The surface this antibody Fv covers is a patchwork of loops, strand faces and a little helix, with exposed aromatic side chains set among charged ones. It belongs to a transposase Tnp1/En/Spm-like domain-containing protein from flowering plants (Mesangiospermae), possibly a single domain of it.

Target: MLISINLYLTMSFIFYFRSIKNSKKKCNLLDISGSGKIVAEGHWSSSDPNQLVHFVPLGPNAMRVWVDMPSIPDALLWRPTSELECIKDAVGTTIAWPSKKVVVL

Starting Fv: VH: EVQLVESGGGLVRPGRSLRLSCTVSGFTFSKSAMSWVRQAPGKGLEWISFISNKSLGYTKEYAASVKGRFTISRDDSKNIAYLQMNSLKTEDTAVYYCTRLTDTPRPGLSADENNVWGQGTTVTVSS VL: DIQMTQSPSSLSASVGDRVTITCRTSQDINDNLAWYQQKPGKAPKLLIFDADILLTGVPSRFSGSGSGTVFTLTISSLQPEDFAAYYCQQRRRLRYTFGQGTRLEIK

The two are predicted to dock like this:
């Protein structure tokens, strides 16, 4: 709890300034399993299929999303990398997420 | 401590070959993608090659200026990336850097860990 | 490949000046632009990623802006340690081309 809260607050502070610049792009990420649960809060930055995300093109029907706050830290990523397997690993960086599972606020 | 150390540079005549090595320590090499970037004397930076990690299938890319002559490779068991340079030309004269470029900054890593370069090795190609 | 053109190629400035370096791209790269600083005899150092994100440890006097095909790097109050070469790099496509560089010299 305390270590996670401190890491969370530090990451929230860093991305607070970026979020001010991208306030109209805030979004929630829904679980890819179809449960309807929110796994993270973030902000989207691109829907261009040619956008690279961790050296791989985004592809169709996907969005590049900065993960700002975890809601379900152990939820698996739709498109993992060698370094990112679940939501908690992705806090403070970008991931690809299915467009249908991104809820723009 | 994160380190990338290039070696293998030297003076060679045109048409000859050299193999550069980039020895890596201080991070999990097998999970990282690697690039080579060169800088001719008094000139700017030129990206020349890229190799992904095992999970991405060790895919490779080359700048048009070196494609067909240079081959990037890696040995994950030794933490070494390589650049095999064949059919060297005088315009290949440069300092050669290996680098691990991150796609996105990560909280909790230092600036040096997010953007790691070696100090370079000099290749001089002249007759 | 995506061509990257920086302007100016060189400039002289005094400590305390505000300087701006421009990078133009031959194709729309959205915000996929990085800025590097290189001091003589040293490897390049990444300053800014995704056009406007400063890396940890980069002084706040550095800022980036732009999207699409035109980008700027600004140093709001030049310090002696800022005299260096500056390069832009596109990261939209894996063939990561650099601009030709801008040499910033002390006046």
């Amino acid at each position: 709890m305390l270590i996670s809260i401190n890491l969370y607050l530090t990451m929230s502070f860093i991305f607070y300034f970026r979020s001010i610049k991208n306030s109209k792009k805030k979004c929630n990420l829904l679980d890819i399993s179809g449960s309807g649960k929110i796994v993270a809060e973030g902000h989207w930055s691109s829907s261009d299929p040619n956008q690279l995300v961790h050296f791989v093109p985004l592809g169709p029907n996907a969005m590049r999303v900065w993960v700002d706050m975890p809601s379900i830290p152990d939820a698996l990523l739709w498109r993992p990398t060698s370094e990112l397997e679940c939501i908690k690993d992705a806090v403070g960086t970008t991931i690809a997420w299915p467009s249908k599972k991104v809820v723009v606020l | 401590e994160v380190q990338l150390v290039e070696s293998g540079g030297g003076l060679v005549r045109p048409g000859r070959s050299l193999r550069l090595s980039c020895t890596v320590s201080g991070f999990t090499f097998s999970k990282s993608a690697m690039s080579w970037v060169r800088q001719a004397p008094g000139k700017g930076l030129e990206w020349i090659s890229f190799i992904s990690n095992k999970s991405l299938g060790y895919t490779k890319e080359y700048a048009a200026s070196v494609k067909g002559r240079f081959t990037i490779s890696r040995d994950d068991s030794k933490n070494i990336a390589y650049l095999q340079m064949n059919s060297l030309k005088t315009e290949d004269t440069a300092v050669y850097y290996c680098t691990r470029l991150t796609d996105t900054p990560r909280p909790g890593l230092s600036a040096d860990e997010n953007n790691v370069w070696g100090q370079g090795t000099t290749v001089t190609v002249s007759s | 490949d995506i061509q990257m053109t920086q302007s100016p190629s060189s400039l002289s400035a005094s400590v305390g000046d505000r300087v701006t370096i421009t990078c133009r791209t031959s194709q729309d790269i959205n915000d996929n632009l990085a800025w590097y600083q290189q001091k003589p005899g040293k490897a390049p150092k990444l300053l800014i990623f995704d056009a406007d994100i400063l890396l940890t440890g980069v002084p706040s006097r550095f800022s980036g802006s732009g999207s699409g095909t035109v980008f700027t790097l600004t140093i709001s109050s030049l310090q002696p340690e800022d005299f260096a070469a500056y390069y832009c790099q596109q990261r939209r496509r894996l063939r990561y081309t650099f601009g030709q560089g801008t040499r910033l010299e002390i006046k």

All structures and binding changes here are computed, and none is measured in the lab. Numbering runs sequentially along each chain; binder residues carry VH or VL, and the rest are the target's.

At the start, VH A33, VH F50, VH D103 and VL Y96 gather around F55, while VH T104 lies against W66. Salt bridges link VL to R18, D48 and R64. Each variant is built on the baseline, the best design so far.

VH P107I yields a binder predicted to grip the target far more firmly than the starting Fv. The CDR-H3 proline touches F15, whereas isoleucine nestles against Y16, W66 and G92 and forms a backbone-to-backbone hydrogen bond with G92. VH R106 also reaches G92. Proline has no amide hydrogen to donate, so the mutation plausibly supplies both a free backbone NH and a hydrophobic side chain suited to the aromatics. This becomes the baseline.

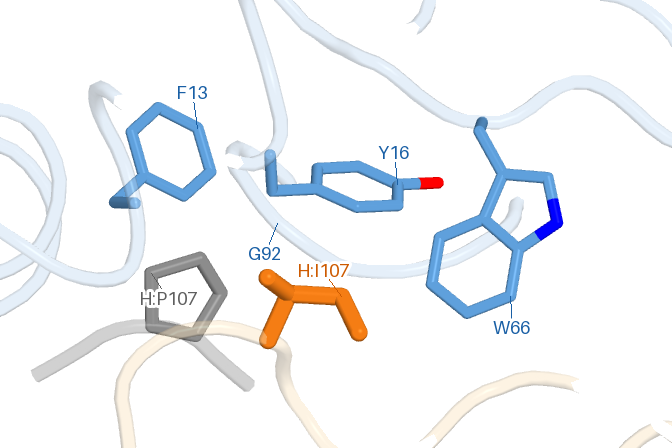
VH P107I near F13, Y16, W66 and G92, with the old binder overlaid on the new pose, the old side chain gray, the new one orange and target residues blue. Dashes in these pictures mark polar contacts in a single prediction; the description keeps to bonds found in a majority of the models.

The short version for VH F50V with VH L56G: likely worse binding. Both original CDR-H2 residues lean on F55, but valine makes no lasting contact and glycine only grazes the ring. The pose shifts, adding a salt bridge from VH K31 to E83 while pulling VH T104 off R64 and W66. Stripping hydrophobic cover from F55 is the probable cost, and the pair is dropped.

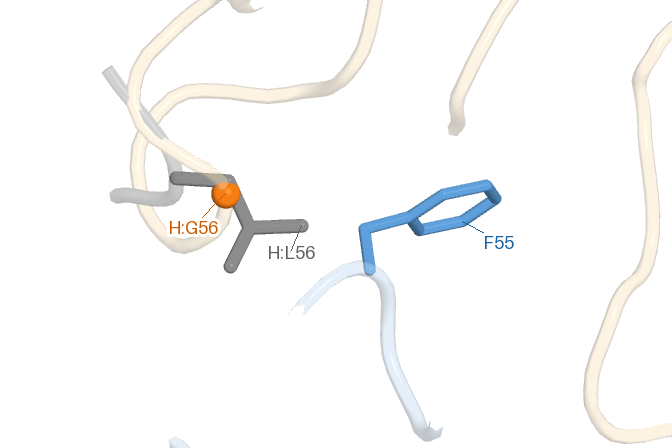
VH L56G beside F55, with the old binder overlaid on the new pose.

Next to the baseline, the VH K31H and VH D103M variant is predicted to bind far worse. In the baseline, the CDR-H1 lysine meets S82 and E83, and the CDR-H3 aspartate hydrogen-bonds to the H54 backbone while resting against H54 and F55. The variant cannot be placed reliably, so there are no new contacts to read, and neither mutation is kept.

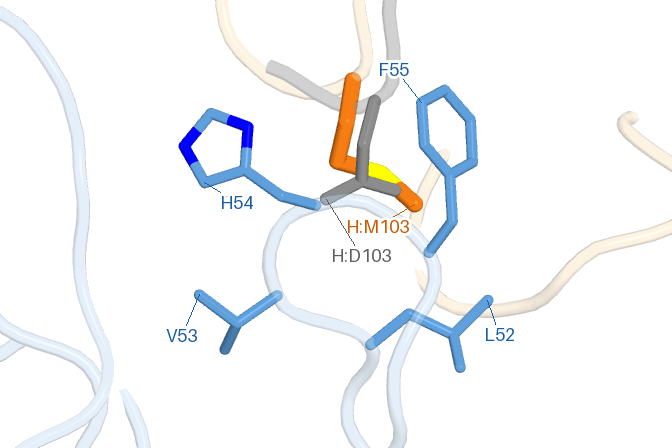
VH D103M with L52, V53, H54 and F55.

My guess from the prediction is that VL R91K weakens binding. Neither side chain at this CDR-L3 position has a stable target contact, and the only gain is a hydrogen bond from VH D103 to the F55 backbone. The contacts don't explain the loss. The arginine stays.

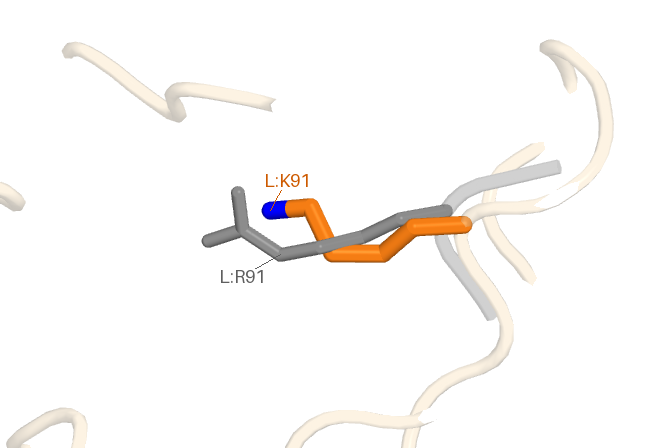
VL R91K, with no target residue close enough to draw.

Here's my read on VH D103N: probably a large loss in predicted affinity. Asparagine still touches F55 but lets go of H54, backbone hydrogen bond included. VH T104 takes up H54 and leaves R64 and W66, and VH L101 comes off F55. Swapping a carboxylate for an amide barely alters size, yet seems enough to reseat CDR-H3. The baseline stands.

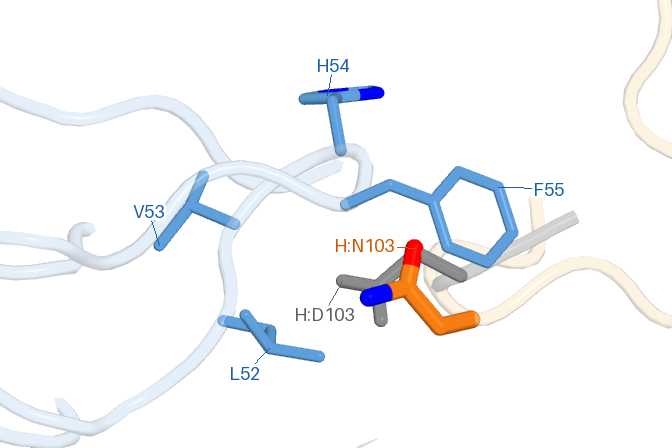
VH D103N with L52, V53, H54 and F55.

VH L101V with VH D103L yields a binder expected to hold the target far less firmly than the baseline. Both original CDR-H3 residues contact F55, and the aspartate also ties into the H54 backbone. No trustworthy arrangement emerges for the variant, so the loss can't be traced to particular contacts. It is set aside.

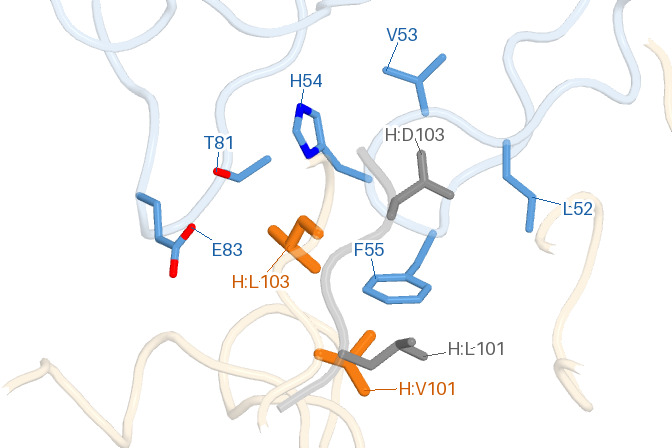
VH L101V and VH D103L with L52, V53, H54, F55, T81 and E83.

For VH F50I with VL D50N, the short prediction is much worse binding. Isoleucine maintains contact with F55. In CDR-L2, asparagine gives up the aspartate's salt bridge to R64 and lies against W66. VL D31 pairs with R64 instead, but VH T104 loses its hydrogen bond to that arginine and VH R106 leaves G92. I suspect the missing charge, though the smaller side chain at F55 could contribute too. Neither mutation carries forward.

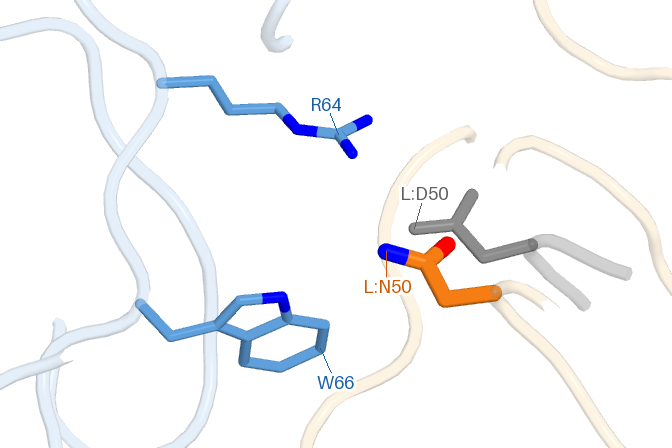
VL D50N beside R64 and W66.

Against the baseline, the VH I107V variant binds worse in the prediction. Valine retains W66, G92 and the backbone hydrogen bond, but touches F13 in place of Y16, and VH R106 slips off G92. Since the hydrogen bond survives, isoleucine's extra carbon appears to matter in its own right, perhaps by filling the space toward Y16. Isoleucine stays.

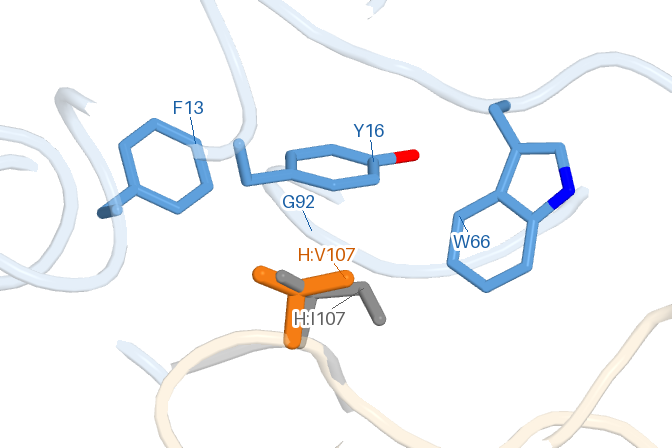
VH I107V among F13, Y16, W66 and G92.

I expect that VH F50L with VH D103H leaves binding about unchanged. Leucine only skims F55. Histidine lacks the aspartate's hydrogen bond to H54 but spreads across L52, H54 and F55, while VH T104 loses its bond to R64. The ring's broader contact may offset these losses, so the H54 bond is apparently not indispensable in this combination. The baseline is retained.

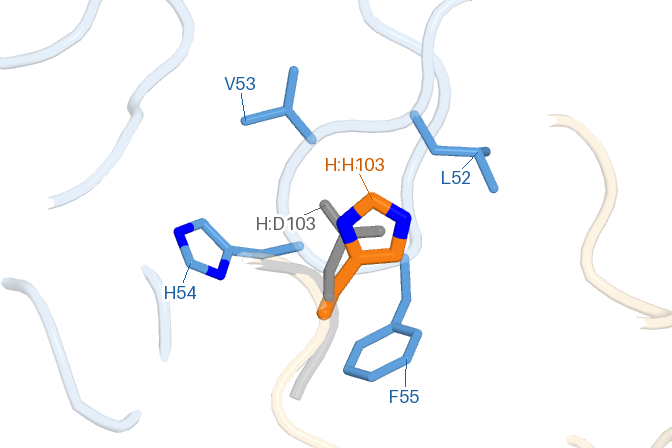
VH D103H with L52, V53, H54 and F55.

My read on VL R93Q is a probable gain in predicted affinity. Arginine and glutamine both just brush L52, so the contacts offer no explanation. Easing the positive charge of three consecutive CDR-L3 arginines might help, but that is conjecture. This is the new baseline.

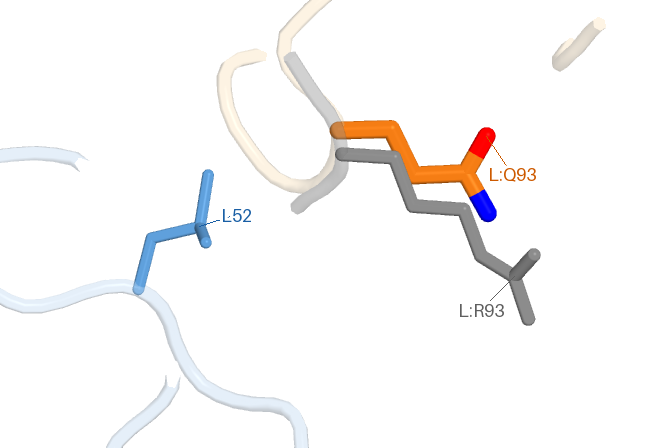
VL R93Q beside L52.

VH K31T with VH D103V gives a binder whose predicted grip is far weaker than the baseline's. The mutations remove the lysine lying along S82 and E83, and the aspartate that now contacts V53, H54 and F55 and bonds to the H54 backbone. The modelled placement is too uncertain to show what replaces those contacts, and the pair is discarded.

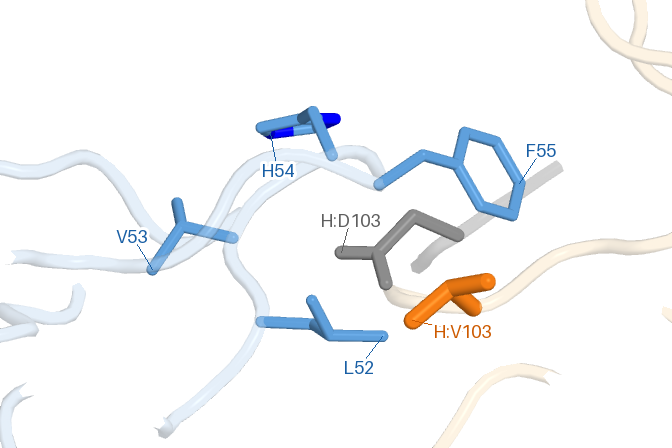
VH D103V with L52, V53, H54 and F55.

In short, VH D103L is likely to bind much worse. Leucine still rests against H54 and F55 but loses V53 and cannot make the side-chain hydrogen bond. Farther along the loop, VH R106 leaves G92 and VH L109 leaves L7. Plain hydrophobic bulk seems a poor match for this spot, where target backbone is exposed. The aspartate stays.

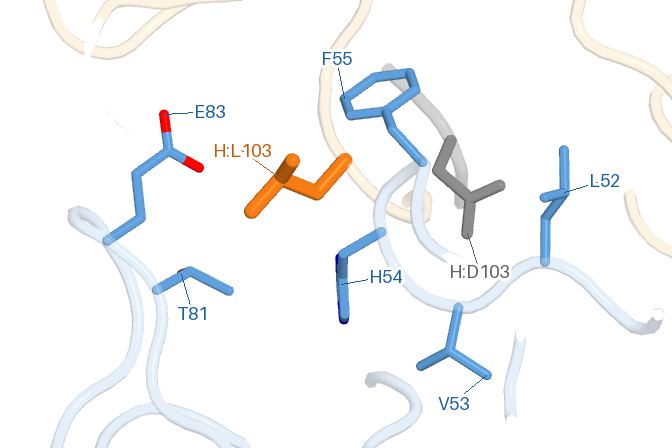
VH D103L with L52, V53, H54, F55, T81 and E83.

Compared with the baseline, the VH F50V and VH R106F variant is modelled as binding far worse. Valine again falls short of F55. The CDR-H3 arginine hydrogen-bonds to the backbones of D89 and V91 and touches L7 and G92, whereas phenylalanine settles against L84 and T93 with no side-chain donors to offer. Either loss could hurt, and both mutations are dropped.

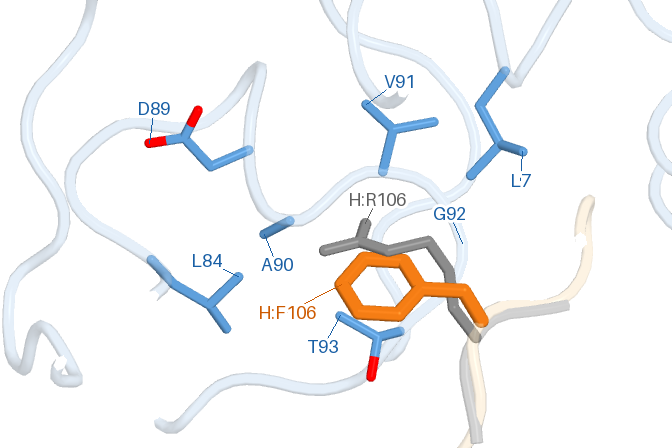
VH R106F with L7, L84, D89, A90, V91, G92 and T93.

Going by the prediction, my guess is that VL D31N with VL Q93N strengthens binding. In CDR-L1, the aspartate by now only grazes R64, and asparagine grazes Q51 instead. VL N93 stays at the fringe of L52. Elsewhere, VH N53 gains a hydrogen bond to S82 and VH L109 leaves L7. These light contacts neither explain the gain nor show which mutation earns it. The pair enters the baseline.

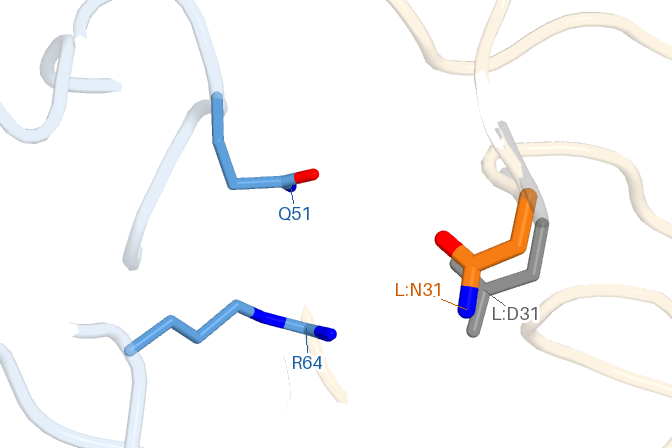
VL D31N near Q51 and R64.

Here's how I read VH D103V with VH T104N: probably a steep drop in computed affinity. Valine keeps F55 but loses H54. Asparagine picks up the H54 backbone bond, bonds to T93 and preserves the hydrogen bond to T94, but abandons the threonine's contact with W66. As with VH D103N, handing H54 to the neighboring residue coincides with losing W66, which suggests a less favorable loop position. The baseline holds.

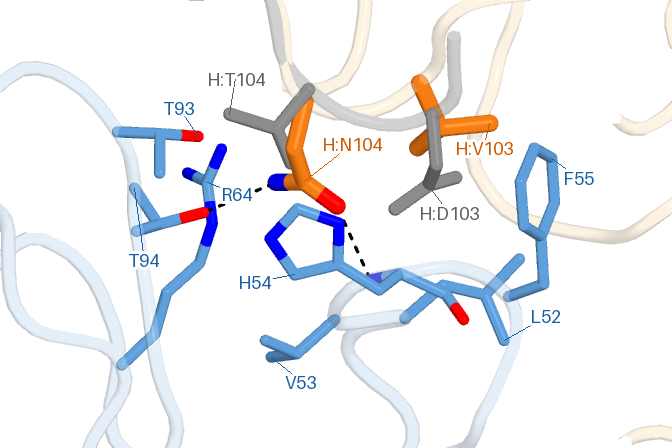
VH D103V and VH T104N with L52, V53, H54, F55, R64, T93 and T94.

The best design overall carries VH P107I, VL D31N and VL R93N, the last reached by way of glutamine. It is predicted to bind far better than the start, with a confidently modelled interface.

Final Fv: VH: EVQLVESGGGLVRPGRSLRLSCTVSGFTFSKSAMSWVRQAPGKGLEWISFISNKSLGYTKEYAASVKGRFTISRDDSKNIAYLQMNSLKTEDTAVYYCTRLTDTPRIGLSADENNVWGQGTTVTVSS VL: DIQMTQSPSSLSASVGDRVTITCRTSQDINNNLAWYQQKPGKAPKLLIFDADILLTGVPSRFSGSGSGTVFTLTISSLQPEDFAAYYCQQRRNLRYTFGQGTRLEIK

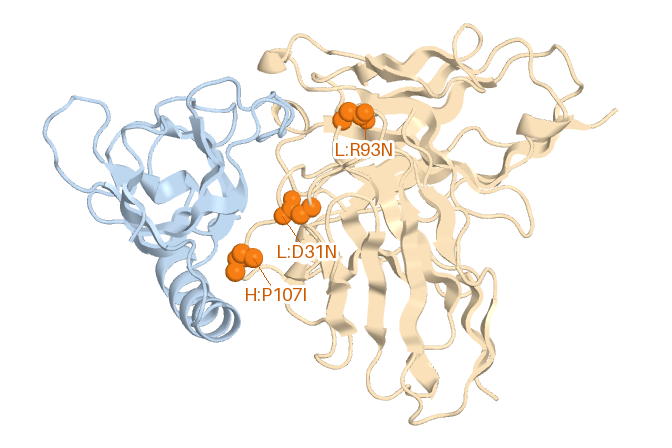
The final complex, with the target pale blue, the binder pale orange and side chains that differ from the start as orange spheres.

On this target, the predictions favor hydrophobic cover for two aromatic patches. At Y16 and W66 they prefer VH I107, with its backbone bond to G92, over proline or valine. Around F55 they favor keeping VH F50, VH L56 and VH L101, although these are only changed alongside other mutations.

Polar partners complete the fit. Aspartate is the safest choice at VH 103, against H54: asparagine and leucine each cost heavily, and histidine breaks even in its one pairing. The best model also keeps VH T104 at W66 and T94, VH R106 at the D89 and V91 backbones, VH K31 and VH N53 at S82, and salt bridges from VL D50 to R64 and VL R92 to D48. At the rim, the predictions favor neutral amides at VL 93 and, less certainly, VL 31. They argue against aliphatic residues at VH 103, thinning the cover over F55, and even a conservative lysine for VL R91.